User: The target is the protein SprT from Yersinia enterocolitica serotype O:8 / biotype 1B.

Target sequence: MSSLRIPIALQQAVMRCLRHKLQLANQHLGTDYPEPKINYHQRGTSAGSAYLQSFEIRLNPVLLLENQQPFIDEVVPHELAHLLVYRQFGRVPPHGKEWRWMMEHVLQVPASRTHQFAVTSVRSKTFNYQCKCQQHALTIRRHNKVQRGESEYRCRECGEKLQFVAKKTC

Starting nanobody, numbered sequentially along the chain: EVQLVESGGGVVQPGGSLRLSCAASGFNSGMNPSAWYRQAAGIERELIASIFSPGFIHYVDSVKGRFTISRDNSENTMYLQMNSLRAEDTGLYYCARFVFGRTLEEYWGQGTLVTVSS

Predicted structure:
């Protein structure tokens, strides 16, 4: 999978948050749920995913790097709550009363519908490409496909293949 | 016949104090997770304090240090001591109790009105 590296200190901060919230939950619920698996393979604009059957959380490494502790404080409990709700109540609506209760009362984190990362995820970075007539901004997903040789994109106006314009930042 | 009844609301001046009570009846246990919510006009009901067990109490930032939640299991009653009241504390205060069945069962009182004004 992608080679985007997460600093060790940031990975440790993720694990500290996870373990703290899990301990709160096990104490409040009188349970002994195991530590979920964590990986940094979430792609696209989603902040993370909870995989209920495998008891696993996937985190978006781009959003983690860009938002650091605020991302950790919001997203880690959010995904953990999905895992705990499934273990506690089975199949229920994902952001319904059980999830809200778990967030607010057990994990002691606000259960807001609106998260700052859902608003900011698509605007983080674009990559410049050009054809003979104009410049184009490609998302990280499309850029990565081009760099891996999996796709090419063409200008809708002139029909030419887009070519990457290397820059240090976008 | 499960019931939650709030009492203790009223009119108080800024800086004053009130003590709300939530009497529960018909529950099998007094140990259910419980909470106080408040609703100001035109706003969604918001959590302000919760008690899961004697060692697990949570307050939202806006009331921390001013409000104290407590529970008397022998009388099956939950309390909210509200000190240093402000105009923004005005609203309808609800108690809630959460029971684990096949899903989460929520029980709510009717609410008690708190008005903070001169």
């Amino acid at each position: 999978m992608s080679s985007l590296r997460i600093p060790i200190a940031l990975q440790q901060a993720v694990m500290r948050c996870l373990r703290h919230k899990l301990q709160l939950a096990n104490q409040h619920l009188g349970t002994d749920y195991p530590e979920p698996k964590i990986n940094y393979h979430q792609r696209g604009t989603s902040a993370g995913s909870a995989y209920l059957q495998s008891f696993e959380i996937r985190l978006n490494p781009v959003l983690l790097l860009e938002n650091q502790q605020p991302f950790i404080d919001e997203v880690v409990p959010h995904e953990l709550a999905h895992l705990l709700v499934y273990r506690q109540f089975g199949r229920v609506p994902p952001h319904g009363k059980e999830w809200r209760w778990m967030m607010e009362h057990v994990l002691q984190v606000p259960a807001s519908r609106t998260h700052q990362f859902a608003v900011t995820s698509v605007r983080s970075k674009t990559f410049n490409y050009q054809c003979k007539c104009q410049q184009h901004a490609l998302t990280i997903r499309r850029h990565n496909k081009v760099q891996r040789g999996e796709s090419e994109y063409r200008c809708r106006e002139c029909g030419e293949k887009l070519q990457f314009v290397a820059k240090k930042t976008c | 016949e499960v019931q939650l009844v709030e009492s203790g609301g009223g009119v108080v001046q800024p800086g004053g104090s009130l003590r709300l009570s939530c009497a529960a009846s018909g529950f099998n246990s007094g140990m259910n997770p419980s909470a106080w919510y408040r609703q100001a006009a035109g706003i969604e009901r918001e959590l302000i304090a919760s008690i899961f067990s004697p060692g697990f109490i949570h307050y939202v930032d806006s009331v921390k240090g001013r409000f104290t939640i407590s529970r008397d299991n022998s009388e099956n009653t939950m309390y909210l001591q509200m000190n240093s009241l402000r105009a923004e504390d005005t609203g309808l205060y609800y108690c809630a109790r959460f029971v684990f069945g096949r899903t989460l069962e929520e029980y709510w009182g009717q609410g008690t009105l708190v008005t903070v004004s001169s």

Model: All structures and binding outcomes here are computed predictions, not experimental measurements.

User: Characterise the predicted outcome of editing the binder from S to N at position 50 and H to Y at position 58.

Model: Binding is predicted to be about unchanged, so the starting design remains the parent, the best design so far. In its CDR2, S50 grazes target H105 and H58 rests against target Q108. The candidate has no reliable pose, so what the larger side chains touch is unknown.

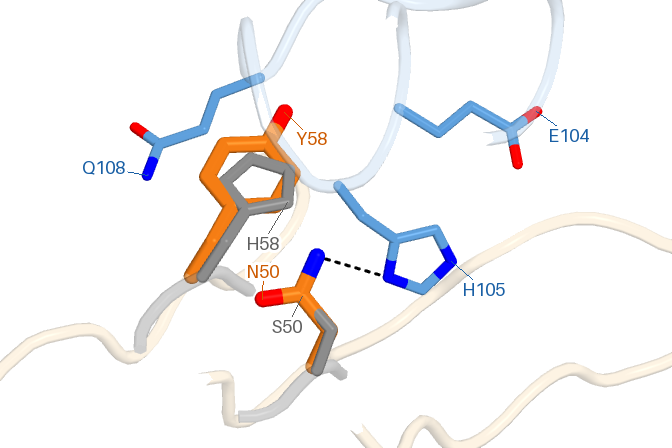
S to N at position 50 and H to Y at position 58, with old side chains gray, new ones orange, and target E104, H105 and Q108 blue. Here and below, any dashes link polar atoms that lie close in one sampled model; the description keeps to bonds found in a majority of the models.

User: Does F to Y at position 98, with T to H at position 103, damage the interface?

Model: No, predicted binding holds, and the parent stays. In CDR3, Y98 keeps the ring packing against target W101 and H105 and adds a hydrogen bond to H105, while position 103 remains marginal. Binder L47, F52 and E106 each lose some packing, which may offset the new bond.

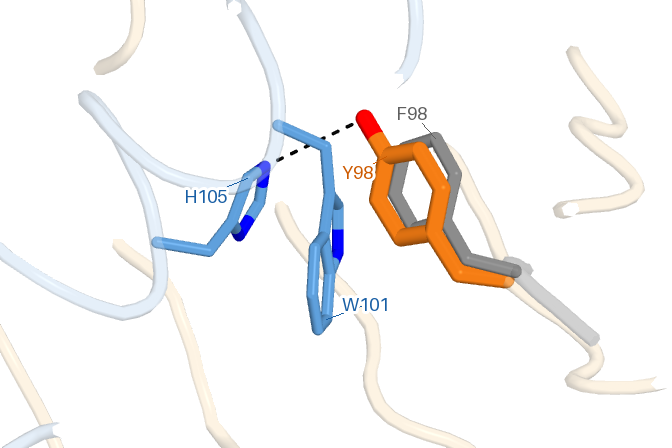
F to Y at position 98, with target W101 and H105.

User: After L to V at position 104 and E to Y at position 106, does binding go down?

Model: Yes, predicted binding goes down. The parent's L104, in CDR3, lies against target F89, E98 and W101 and makes a backbone hydrogen bond to K97, which binder E106 also touches. The shorter valine may not span that patch, but the new pose is uncertain and either edit could be responsible.

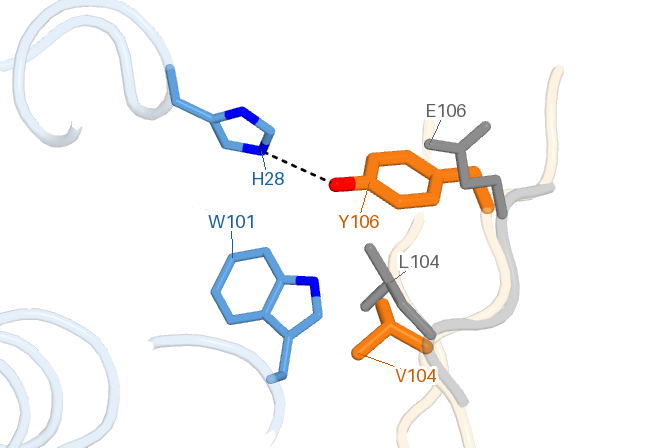
L to V at position 104 and E to Y at position 106, with target H28 and W101 and the parent overlaid on the new pose.

User: Is the candidate with F to S at position 52 and T to Y at position 103 a stronger binder than the parent?

Model: No, it is predicted to be weaker. Binder F52, in CDR2, bridges target H28 and W101, whereas T103 only skims the surface. Losing the ring to a small polar serine is a plausible cause, though without a dependable pose the bulky tyrosine cannot be excluded.

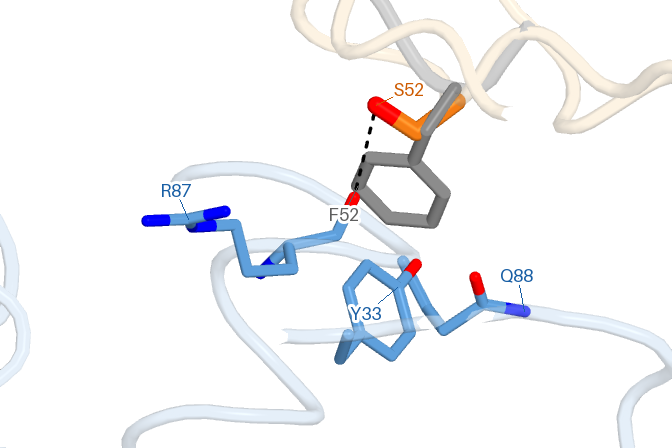
F to S at position 52, with target Y33, R87 and Q88 and the parent overlaid on the new pose.

User: Which direction does affinity move with F to N at position 56 and F to W at position 98?

Model: Downward, in the prediction. The parent's F56, in CDR2, leans on target Q27 and H28, and its F98 sits against target W101 and H105. Tryptophan may be too large for that spot, but the candidate cannot be placed reliably and the edits are not separated.

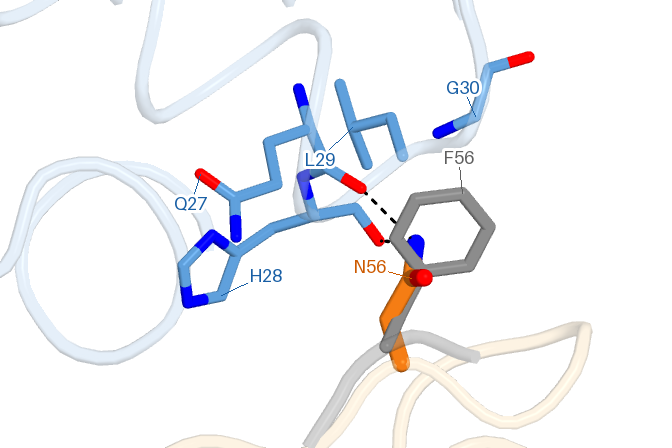
F to N at position 56, with target Q27, H28, L29 and G30 and the parent overlaid on the new pose.

User: Characterise the outcome of T to H at position 103 with L to V at position 104.

Model: Predicted binding is impaired. The pose is unresolved, but binder H103 is tolerated in an earlier candidate, and both candidates with V104 fall behind. That points to valine, which is a carbon shorter than leucine and may fail to reach target F89 and W101.

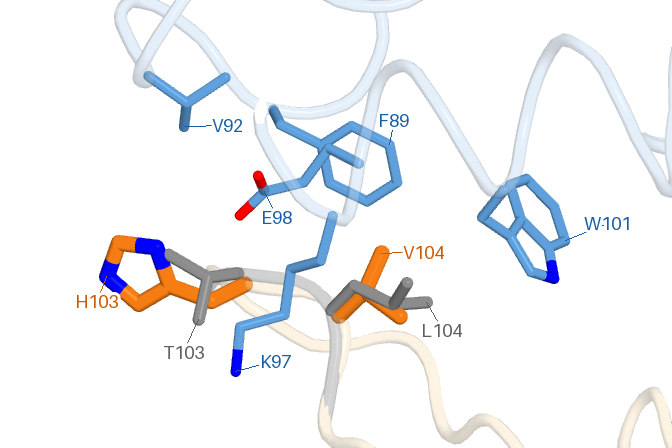
T to H at position 103 and L to V at position 104, with target F89, V92, K97, E98 and W101.

User: Does H to N at position 58, with F to L at position 100, damage the interface?

Model: No, it is predicted to benefit binding, and this candidate becomes the parent. Binder N58 keeps the contact with target Q108. In CDR3, F100 touches target F89 and W101, while L100 retains only W101. The smaller residues may fit more easily, but the contacts do not explain the gain or show which edit supplies it.

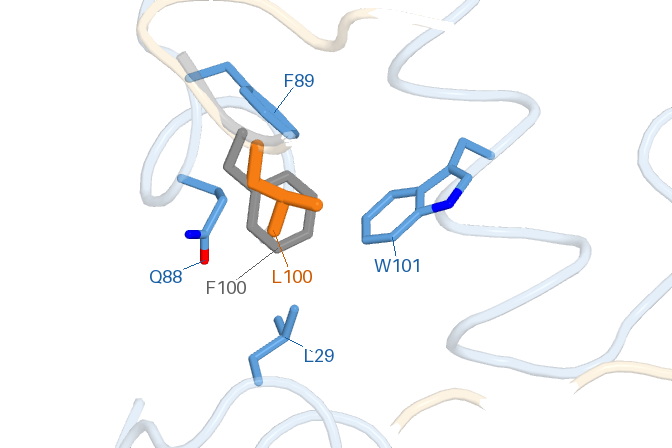
F to L at position 100, with target L29, Q88, F89 and W101.

User: After N to S at position 58 and F to Y at position 98, does binding drop?

Model: No, predicted binding stays level, and neither edit is kept. Binder S58 still meets target Q108, and Y98 still meets W101 and H105. Elsewhere, gains and losses may cancel: for example, the backbone of binder S34 gains a hydrogen bond to target H105 while framework Y37 loses its own.

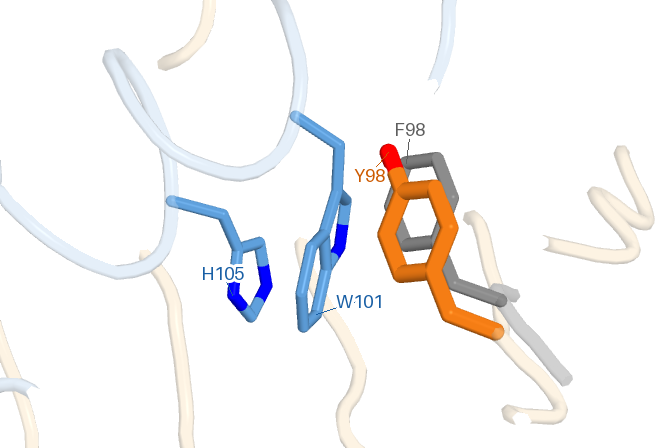
F to Y at position 98, with target W101 and H105.

User: Does R to M at position 102, with T to W at position 103, make a stronger binder than the parent?

Model: No, a far weaker one by prediction. Both original CDR3 residues only brush target F89, with T103 also near E98, so their contacts do not explain so large a loss. Hydrophobic replacements might disturb the loop carrying binder L100 and L104, but no trustworthy pose shows this.

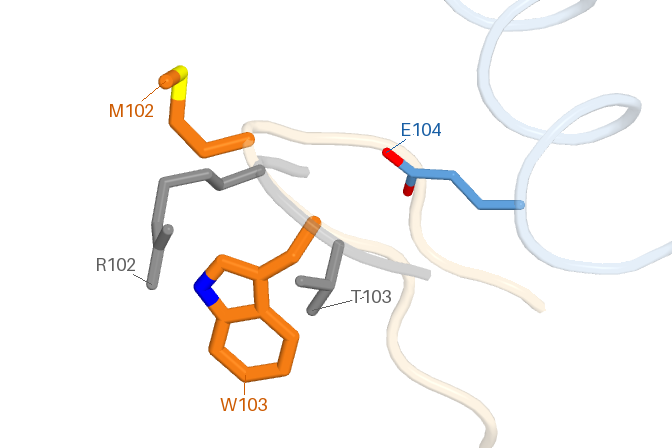
R to M at position 102 and T to W at position 103, with target E104 and the parent overlaid on the new pose.

User: Which way does affinity move with F to H at position 56 and F to M at position 98?

Model: Sharply downward, as computed. The edits replace the binder's phenyl rings against target Q27 and H28 and against W101 and H105, and the new contacts are uncertain. Methionine is hydrophobic but flexible, and may be a poor substitute for a flat ring beside aromatic target residues.

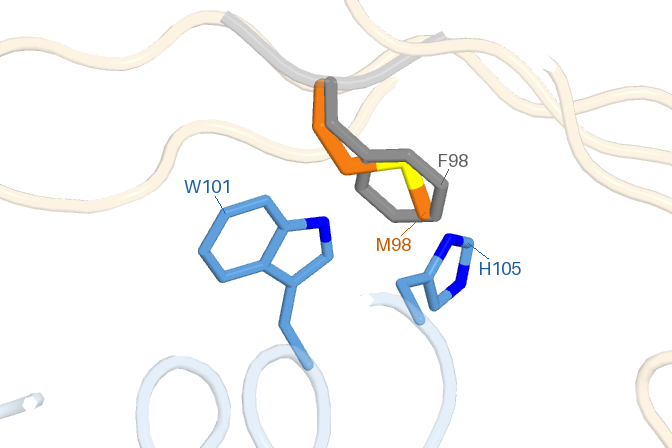
F to M at position 98, with target W101 and H105.

User: Characterise the outcome of F to N at position 56 with F to M at position 98.

Model: Predicted binding is greatly impaired, again without a reliable pose. Asparagine in place of histidine at binder position 56 brings no rescue. The shared methionine is a suspect, although both candidates also lack F56.

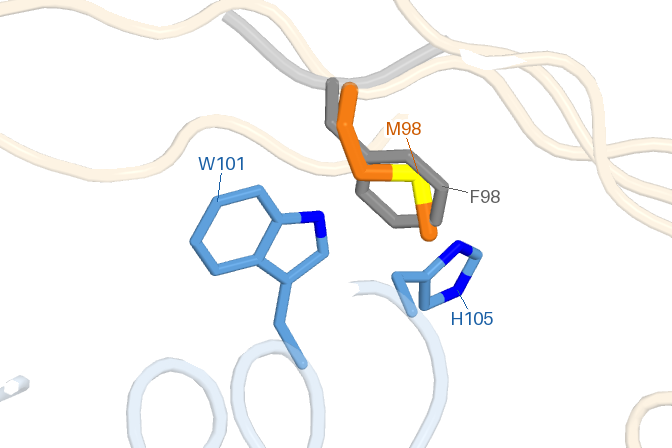
F to M at position 98, with target W101 and H105.

User: Does N to T at position 58, with L to K at position 104, harm the interface?

Model: Yes, predicted binding suffers badly. Binder position 58, beside target Q108, accepts several side chains, so lysine is the likelier cause. It would put a charge where leucine covers target F89 and W101, close to the positive K97. The pose is too uncertain to confirm this.

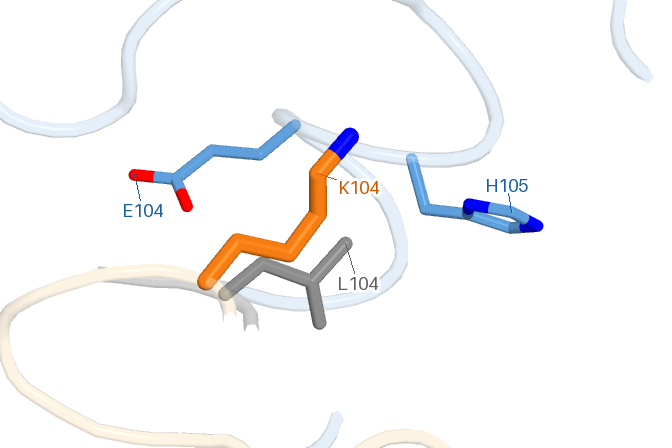
L to K at position 104, with target E104 and H105 and the parent overlaid on the new pose.

User: After F to L at both positions 56 and 98, does binding go down?

Model: Yes, predicted binding falls steeply, and no dependable pose emerges. Leucine keeps both binder sites hydrophobic, so that property alone seems insufficient. At least one appears to need a ring, perhaps position 98 against target W101 and H105.

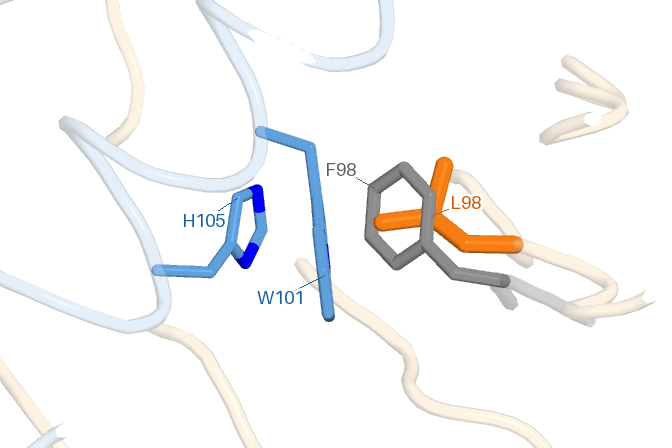
F to L at position 98, with target W101 and H105.

User: Is the candidate with P to T at position 33 and F to T at position 56 stronger than the parent?

Model: Yes, it is predicted to be far stronger, and it becomes the parent. In CDR1, P33 simply rests on target W101, whereas T33, with its hydroxyl, hydrogen bonds to W101 and touches H105. Binder T56 gives up the packing against target Q27 and H28, while binder M31 gains contact with target L29.

The new bond may drive the gain, though neither edit is isolated. Since F56 is dispensable here, the earlier paired losses more likely trace to position 98.

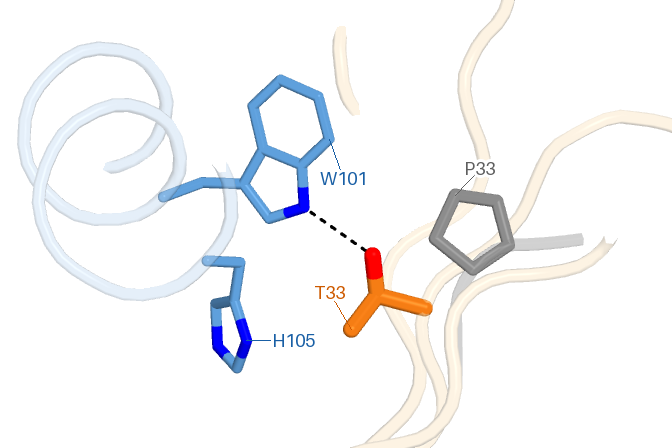
P to T at position 33, with target W101 and H105.

User: Which direction does affinity move with I to V at position 57 and F to Y at position 98?

Model: Predicted affinity stays put, and so does the parent. Neither residue at CDR2 position 57 steadily touches the target, and Y98 packs as F98 does. Binder S50 gains a hydrogen bond to target H105 and binder E106 a salt bridge with target R100, while binder M31 loses its packing.

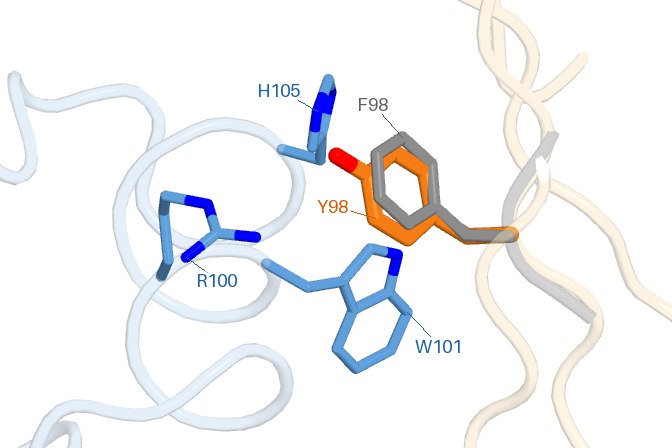
F to Y at position 98, with target R100, W101 and H105.

User: Characterise the outcome of M to R at position 31 with R to P at position 102.

Model: Predicted binding is essentially unchanged, and neither edit carries forward. In CDR1, R31 trades methionine's packing against target L29 for hydrogen bonds to the backbone of H28 and L29, apparently an even exchange. Binder P102 stays peripheral, and E106 swaps contact with target K97 for a salt bridge with R100.

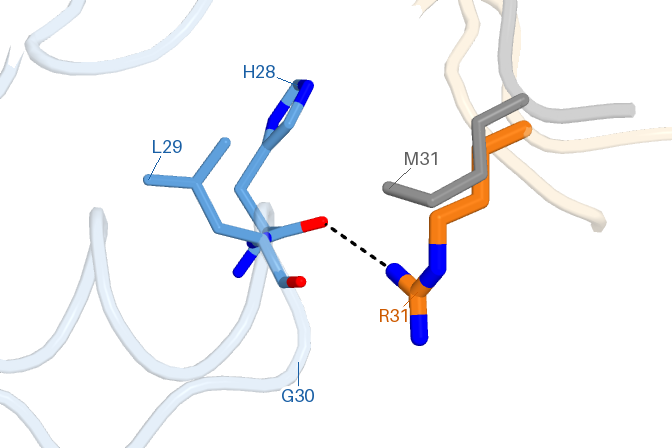
M to R at position 31, with target H28, L29 and G30.

User: Does F to Y at position 98, with L to I at position 104, damage the interface?

Model: No, binding is expected to hold, and the parent stays. Binder Y98 keeps its ring contacts, and I104 still covers target F89, E98 and W101, touching K97 without the backbone hydrogen bond. Some contacts shift elsewhere. Isoleucine matches leucine in size and hydrophobicity, which may be why it fares better than valine or lysine.

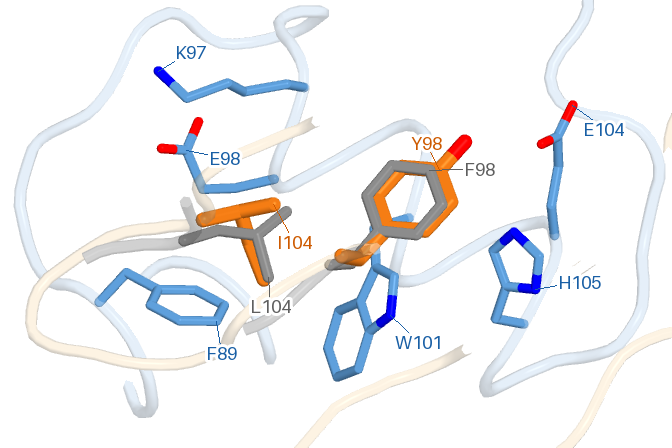
F to Y at position 98 and L to I at position 104, with target F89, K97, E98, W101, E104 and H105.

User: After M to R at position 31 and N to T at position 58, does binding fall?

Model: No, it stays level in the prediction, so the parent is retained. Binder R31 bonds to the backbone of target H28 and L29 while keeping the L29 packing, and binder T58 still meets target Q108. This tolerance of threonine supports lysine at position 104 as the cause of that earlier loss.

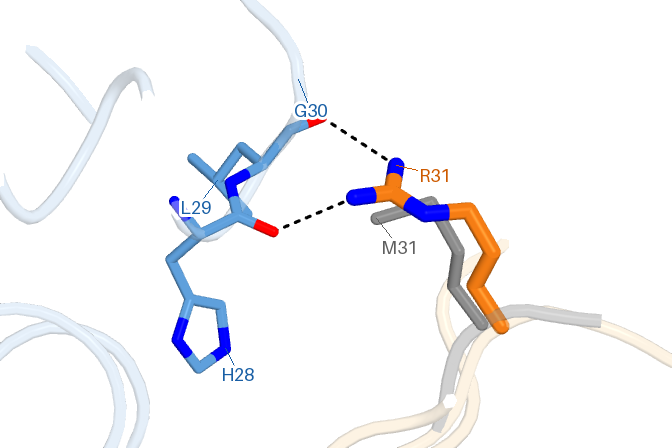
M to R at position 31, with target H28, L29 and G30.

User: Is the candidate with N to T at position 28 and P to L at position 54 stronger than the parent?

Model: Yes, it is predicted to be stronger, and both edits are kept. Binder position 28, in CDR1, has no stable target contact before or after. In CDR2, L54 lightly reaches target Q27 through G30, where proline makes no steady contact. Binder T33 gains packing against target W101, while binder S50 gains a hydrogen bond and F52 gains packing, both with target H105. Removing proline may let the loop settle, but neither edit is tested alone.

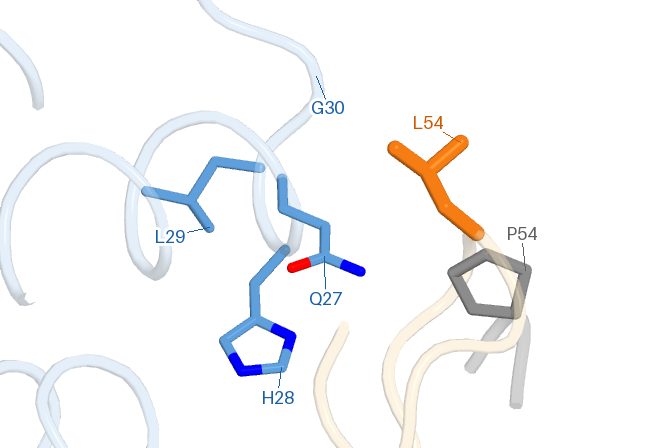
P to L at position 54, with target Q27, H28, L29 and G30.

User: Which design is best overall?

Model: That candidate, which has a confidently modelled interface and is predicted to bind far better than the start: EVQLVESGGGVVQPGGSLRLSCAASGFTSGMNTSAWYRQAAGIERELIASIFSLGTINYVDSVKGRFTISRDNSENTMYLQMNSLRAEDTGLYYCARFVLGRTLEEYWGQGTLVTVSS

It carries N to T at position 28, P to T at 33, P to L at 54, F to T at 56, H to N at 58 and F to L at 100.

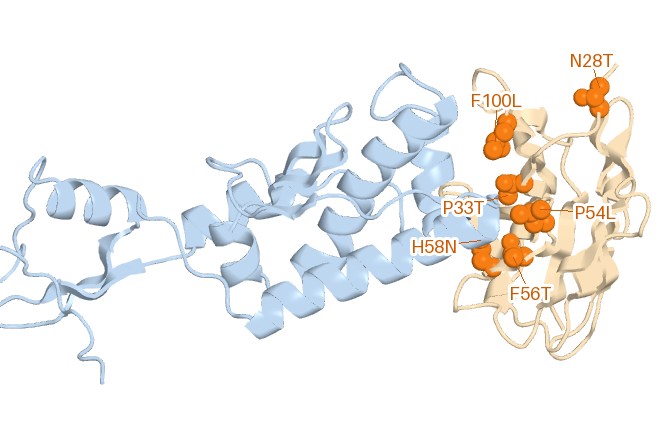
The final complex, with the target pale blue, the binder pale orange and side chains that differ from the start as orange spheres.

User: What does this target want from a binder?

Model: The predictions favor surrounding the target's helical W101 and H105. On the binder, that means phenylalanine or tyrosine at 98, leucine or isoleucine at 104, and leucine at 100, with the last two positions also covering target F89. Binder T33 hydrogen bonds to target W101, and binder Y37 and S50 to target H105, with binder L47 and F52 packing alongside.

At the rim, they favor small polar residues: in the final model, binder T56 hydrogen bonds to target H28, and binder N58 to the backbone of target H105. The best design also has T28 and L54, though both lie at or beyond the interface's edge.

Since edits come in pairs, individual preferences are inferences. The predictions argue against tryptophan or a ringless side chain at binder position 98, valine or lysine at 104, and possibly serine at 52 or tyrosine or tryptophan at 103. They favor preserving the close fit around target W101 and H105 over adding peripheral hydrogen bonds or salt bridges.